# Changing a minibinder against ribosome-binding factor A

Our target is ribosome-binding factor A from Verrucomicrobiota.

Target sequence: MSNRKIRVGELVRREISDILHTRFKSAAVLITITGVDVSPDNQNALIFYSVIETKEYKRRDAQRFFEKNKSMFRRELGKRIILKYLPALTFAFDEKNEAATRVNELIDELDIPEGDVSTSEDTENRDENP

Starting binder sequence: SPSSRDEAIARVIYEYGKNLIRALTENISREFLEEYESILEKLLRYVEENNLDEEVKEILEQALSIVRKKLAAQ

Predicted complex (target, then binder):
């Protein structure tokens, strides 16, 4: 029993992620559930998410999506797991997920426009010493 | 650690690939398909350049194949 709260959190993460991606497929494809913290009294679950941001979908769109659908997520969670006490759900952007941040940076790396390749600095071996 | 960070990045990429394959069972507009193709190509390049887990490469290749087939059919 030593990891009961960790196990409950992971179960909630898995079930919320599945609800998200089976009910909302393409509308939620850019959202990832990254973690869940369950309060010591099991009355609250803080659900963390990250977003791959594109021109069409930003962090604020995910925030609005979760605010509009919060009660549906709690209701569906209750159908999928048998808990003595079904926690209230709060969704929060994962500000500290460096991996998700790095993925967004990879996607946002500047593609050189067709007519502008000359802006590169060709000084390789710049290994720098700050 | 760098290897721990690489594993976390690979996990995010892998989950995106899985979610996209599921989403591709639906009809998706050409505009979104083109965006997905661009993202997948960038992620595949990163996965290959950094020798991330083969499982991650495979799921991205699968997703990209489906996206390209759908684009060709439109």
């Amino acid at each position: 029993m030593s990891n009961r709260k960790i196990r409950v959190g992971e179960l909630v993460r898995r079930e919320i992620s599945d609800i998200l991606h089976t009910r909302f497929k393409s509308a939620a494809v850019l959202i990832t559930i990254t973690g869940v913290d369950v309060s010591p009294d099991n009355q609250n679950a803080l659900i963390f998410y990250s977003v791959i941001e594109t021109k069409e979908y930003k962090r604020r769109d995910a925030q609005r999506f979760f605010e509009k659908n919060k009660s549906m997520f709690r209701r569906e969670l209750g159908k999928r797991i048998i808990l003595k006490y079904l926690p209230a759900l709060t969704f929060a952007f994962d500000e500290k997920n460096e991996a998700a941040t790095r993925v967004n940076e990879l996607i946002d790396e500047l593609d050189i426009p067709e007519g502008d390749v000359s802006t590169s600095e060709d000084t390789e071996n710049r290994d720098e010493n700050p | 650690s760098p290897s721990s960070r690489d594993e976390a990045i690979a996990r995010v990429i892998y989950e995106y690939g899985k979610n996209l394959i599921r989403a591709l069972t639906e009809n998706i507009s050409r505009e979104f398909l083109e965006e997905y193709e661009s993202i997948l190509e960038k992620l595949l390049r990163y996965v290959e350049e950094n020798n991330l887990d083969e499982e991650v490469k495979e799921i991205l290749e699968q997703a990209l194949s489906i996206v390209r087939k759908k684009l060709a059919a439109q």

All structures here, and the effect of every change, are inferred from computer predictions rather than measured.

## N19L/L43I

With the starting binder as our reference, N19L/L43I ranks far worse. Binder N19, on the first helix, hydrogen-bonds to target H21, while L43, on the second, grazes target V103 and I107. Leucine cannot supply that hydrogen bond, but the mutant has no reliable placement on the target, and either change could be responsible.

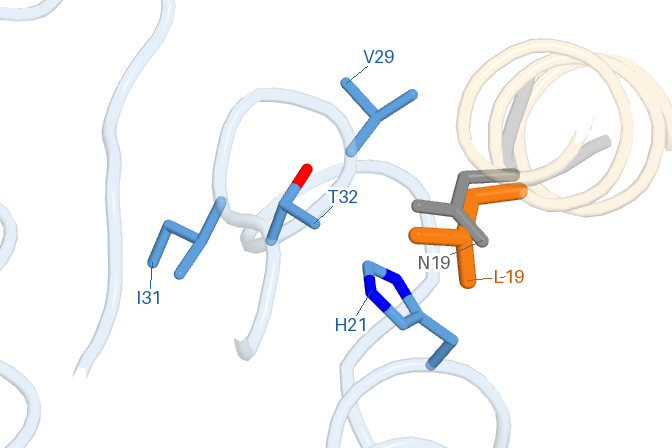
N19L overlaid on the reference pose, with the old side chain gray, the new one orange, and target H21, V29, I31 and T32 blue. The close-ups each come from a single predicted structure, whose polar contacts are dashed; only those that persist from model to model count as bonds in the text.

## E35D

E35D is predicted to be harmless. Binder E35, on the second helix, hydrogen-bonds to target T54; the shorter aspartate keeps the charge but only brushes target T54 and E56. That bond therefore seems dispensable. With nothing gained, the reference stays.

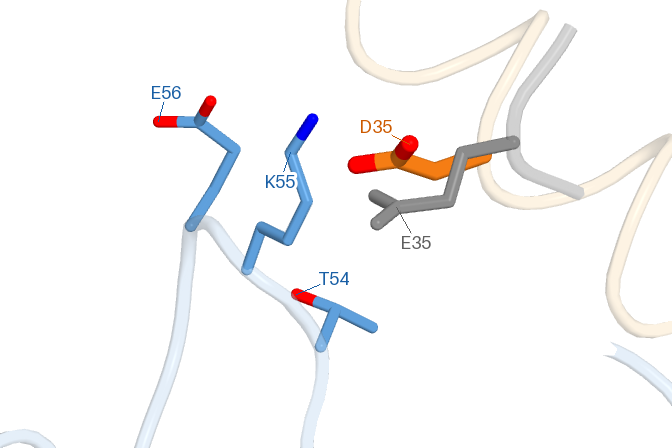
E35D beside target T54, K55 and E56.

## E15R/E35N

With E15R/E35N, predicted affinity falls. In the reference, first-helix E15 lightly touches target T32, and E35 bonds to target T54. The mutant reverses one negative charge and removes another, but its position is too uncertain for us to read new contacts.

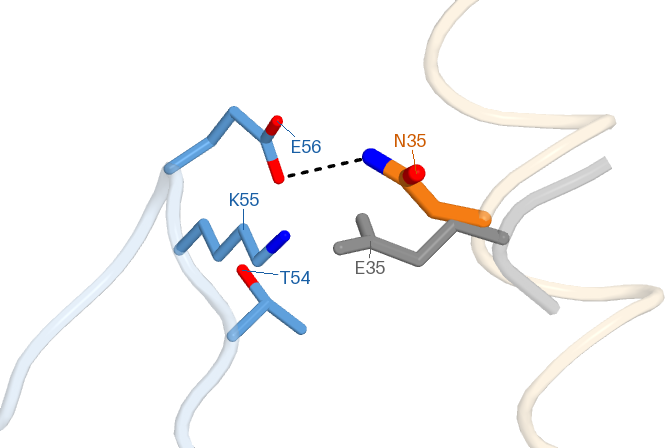
E35N near target T54, K55 and E56.

## Y46F

Y46F ranks about level with the reference and is not kept. Either ring rests against target L106 from the binder's second helix, suggesting that the tyrosine hydroxyl adds little.

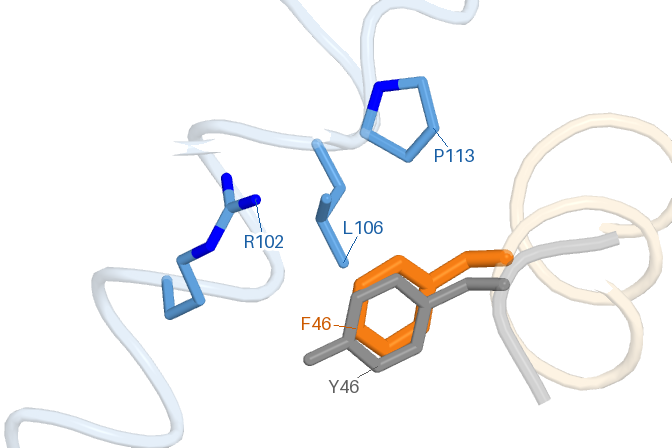
Y46F with target R102, L106 and P113.

## E15Y/E35N

E15Y/E35N is a poorer predicted binder. The tyrosine finds no lasting contact, and the asparagine hydrogen-bonds to target E56 instead of T54. Both mutants containing E35N rank worse while E35D holds level, so negative charge may matter here, though neither separates E35N from a change at binder position 15.

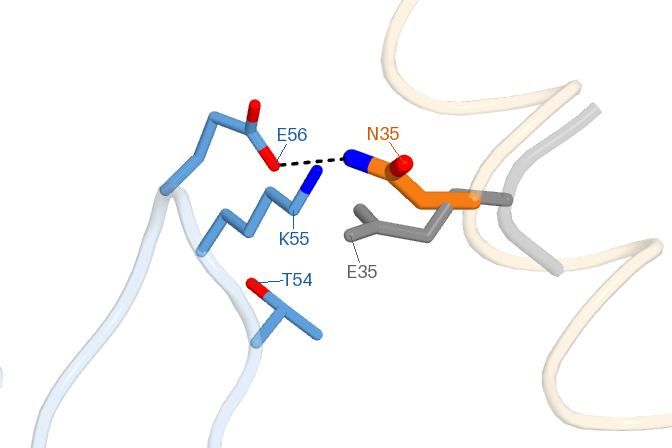
E35N alongside target T54, K55 and E56.

## T25D

T25D is predicted to strengthen binding. Threonine in this binder loop only skims target K25, whereas aspartate forms a salt bridge with it. Pairing opposite charges plausibly explains the gain, and this mutant becomes the reference.

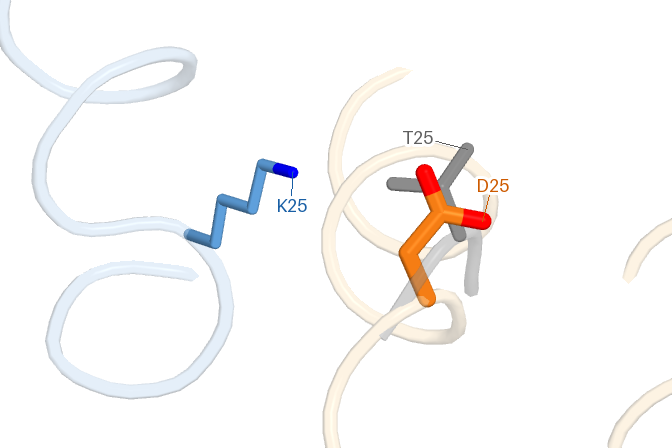
T25D next to target K25.

## E26F/K42N

Predicted affinity falls sharply with E26F/K42N. In the reference, loop residue E26 hydrogen-bonds to target S26, while second-helix K42 bonds to the backbone of target I107 and forms a salt bridge with target D111. Phenylalanine lacks the polar groups, and asparagine the charge and reach. Either loss could matter, but the mutant cannot be placed reliably.

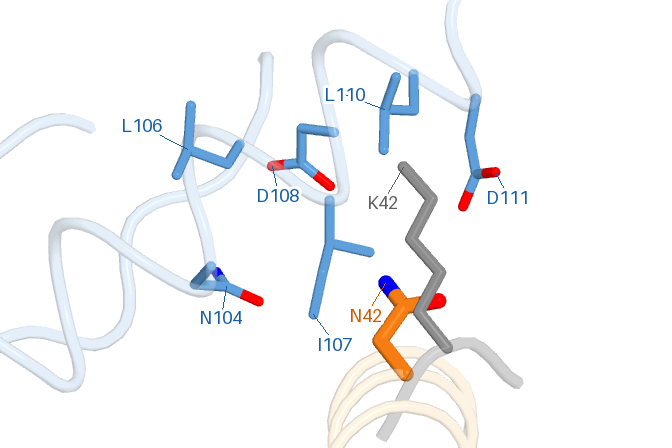
K42N among target N104, L106, I107, D108, L110 and D111.

## Y16L/E48I

Y16L/E48I ranks better, and we carry both changes forward. On the binder's first helix, Y16 lies against target L30 and I52; the smaller leucine only grazes these and target V29. Binder position 48, on the second helix, has no stable target contact before or after. The contacts do not explain this gain.

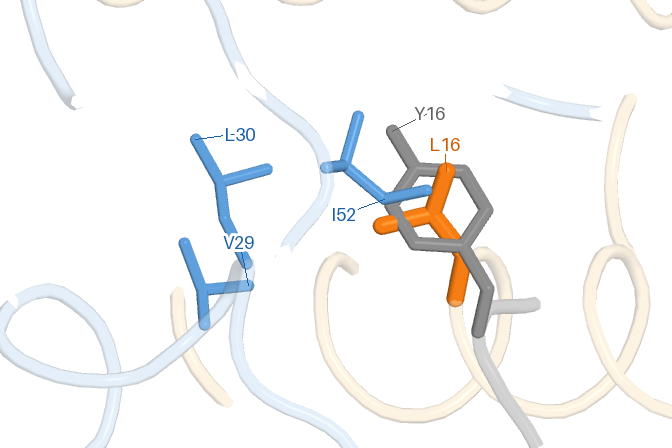
Y16L facing target V29, L30 and I52.

## I28M

I28M is predicted to weaken binding. The binder's loop isoleucine sits against target S26, which methionine hardly reaches. Binder A23 also loses target V29, and binder E35 loses target T54. Perhaps the branched side chain steadies the loop better than flexible methionine does.

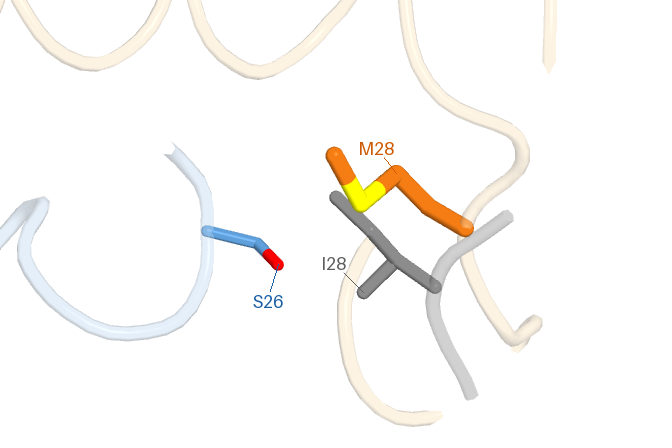
I28M beside target S26.

## L20T/K69E

Predicted affinity rises with L20T/K69E, our new reference. First-helix T20 touches target V29 less than leucine does, and binder position 69, on the third helix, makes no lasting contact either way. Binder N19 now meets target V29 and hydrogen-bonds to its backbone, although binder A23 and E26 give up some contacts. The smaller threonine may let its neighbour settle in, but we cannot credit either change alone.

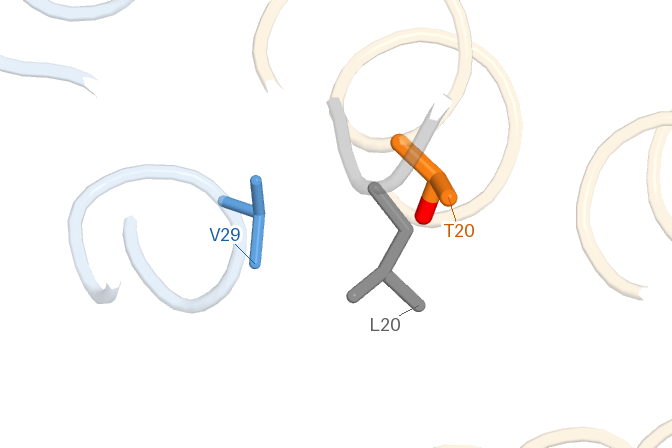
L20T near target V29.

## L16W/Y46F

L16W/Y46F is a far poorer predicted binder. Tryptophan touches target L30 as well as I52, and phenylalanine keeps target L106. However, binder E15 loses target T32, and binder N19 loses its hold on target V29. Since Y46F alone is predicted to be harmless in the starting binder, suspicion falls on the bulky tryptophan disturbing its neighbours.

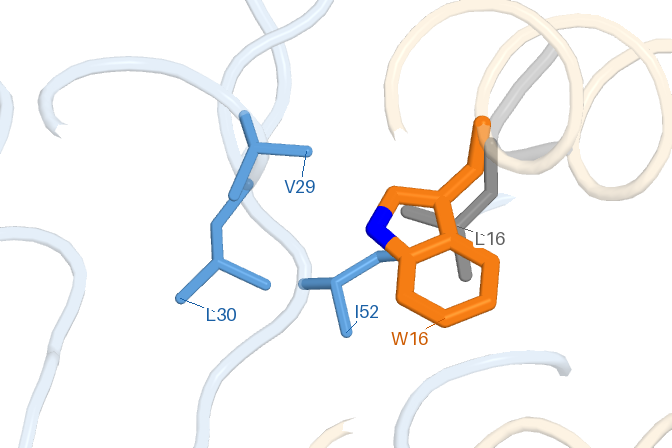
L16W with target V29, L30 and I52.

## E15N

E15N is predicted to be helpful and joins the reference. Both side chains rest against target T32, and the backbone of binder D25 gains a hydrogen bond to target S26. A short, neutral polar residue may fit better here, though the local contact does not show why.

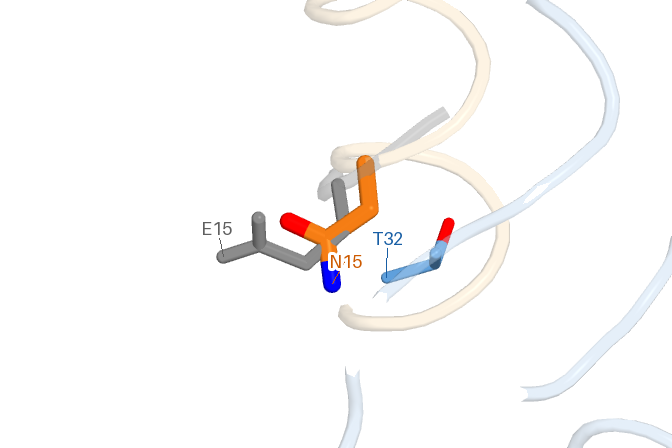
E15N beside target T32.

## L24G/E35L

L24G/E35L ranks far worse. Glycine removes the loop leucine's hydrophobic contact with target V29. Binder L35 touches target T54 and E56, but lacks the hydrogen bond that E35 now makes to the backbone of target K55. Despite gains around the loop, binder N19 loses bonds to target I31 and T32, and binder R22 its salt bridge with target D18. Both changes may contribute.

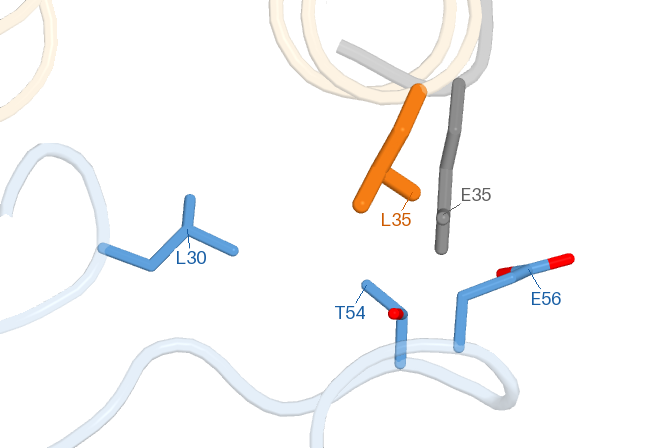
E35L with target L30, T54 and E56, the old binder overlaid on the new pose.

## Y36S/K42H

Y36S/K42H is predicted to weaken binding greatly. Second-helix Y36 covers target V29 and L30, contacts that the small serine gives up. Histidine trades the lysine's salt bridge with target D111 for hydrogen bonds to target E109 and the L106 backbone. The binder shifts, and its N19 loses bonds to target V29 and T32. The new contacts apparently cannot make up for these losses.

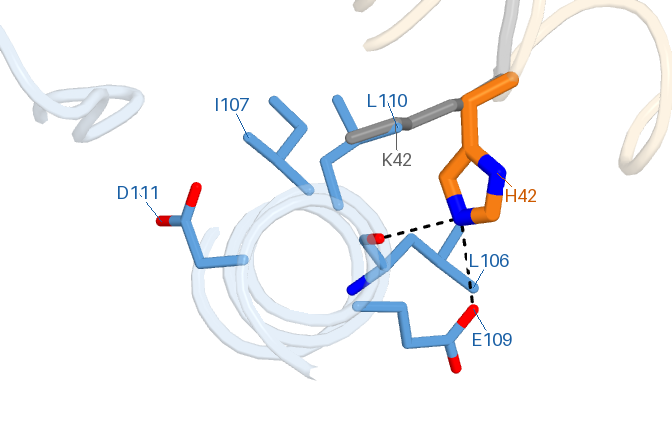
K42H among target L106, I107, E109, L110 and D111.

## V12S

With V12S, predicted affinity falls steeply. This first-helix valine nestles against target A99, A100 and V103, which serine only skims, and binder D25 loses its backbone bond to target S26. A small polar group seems a poor match for this hydrophobic patch.

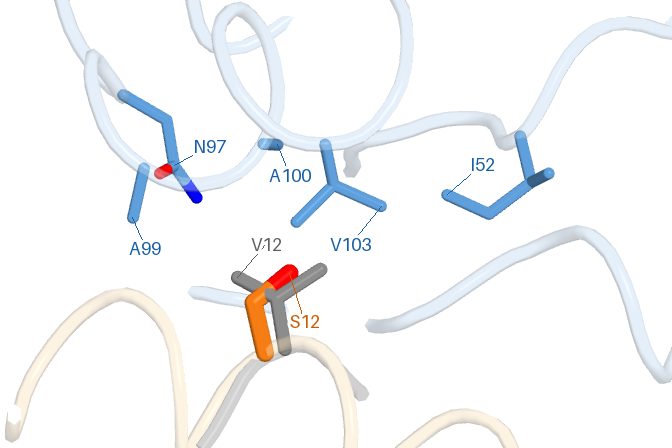
V12S facing target I52, N97, A99, A100 and V103.

## A23N

A23N is predicted to be very harmful. At the end of the first helix, the binder's alanine tucks against target H21 and K25 while its backbone hydrogen-bonds to target S26. Asparagine gains a bond to the backbone of target H21, but the binder's backbone bonds from positions 23 and 25 to target S26 disappear. The larger side chain probably prevents that close approach.

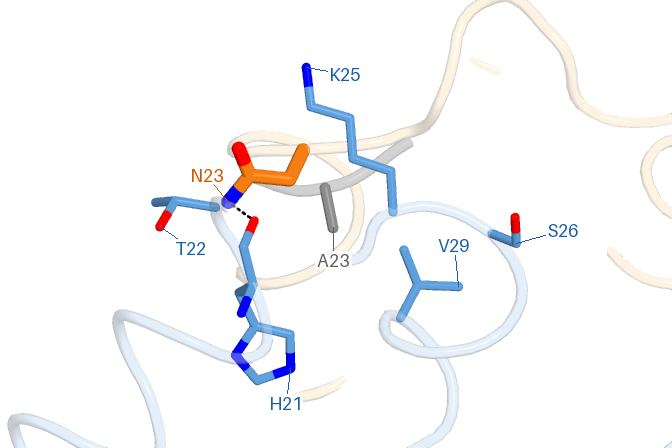
A23N among target H21, T22, K25, S26 and V29.

## L24V

L24V ranks worse, so the reference stands. Valine remains hydrophobic but loses the leucine's contact with target V29. Binder A23 also loses a backbone bond to target S26, even as binder F32 gains contacts with target S26 and A27. Since glycine loses V29 too, reach seems to matter at this loop position.

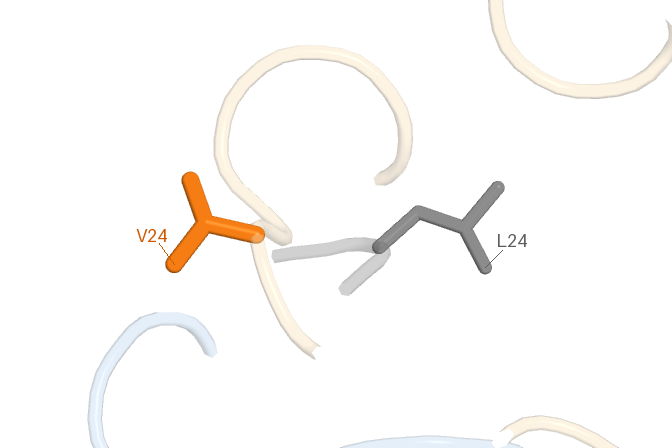
L24V, with the old binder overlaid on the new pose and no target residue near enough to draw.

## E15N/Y16L/L20T/T25D/E48I/K69E

These changes together give our best design, which ranks far better than the start and has a confidently predicted interface.

Final binder sequence: SPSSRDEAIARVIYNLGKNTIRALDENISREFLEEYESILEKLLRYVIENNLDEEVKEILEQALSIVREKLAAQ

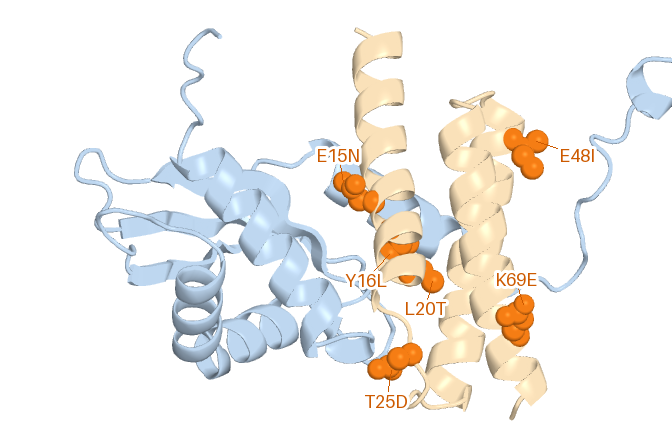
The final complex, with the target pale blue, the binder pale orange and side chains that differ from the start as orange spheres.

So what does this target want? The predictions favor hydrophobic cover for two surfaces. Binder I9, V12, I13, I39, L43 and Y46 line the target helix from A99 to I107, with V12 the best supported and phenylalanine tolerated at 46. Binder L16, L24, F32 and Y36 cover target V29, L30 and I52.

Around these, the predictions favor well-placed polar groups: binder N15 beside target T32, and binder N19 bonding to target H21, T32 and nearby backbone. Binder R22 and K42 supply positive charges for target D18 and D111, and an acid appears preferable at binder position 35. Aspartate suits binder position 25, though in the final model it hydrogen-bonds to target S26 and touches target K25 without the earlier salt bridge.

Size matters too. The predictions favor keeping alanine at binder position 23 and leucine at 24, and avoiding serine at 12, methionine at 28 and probably tryptophan at 16. Replacing binder N19, E26, Y36 or K42 also looks risky, although that evidence comes only from paired changes.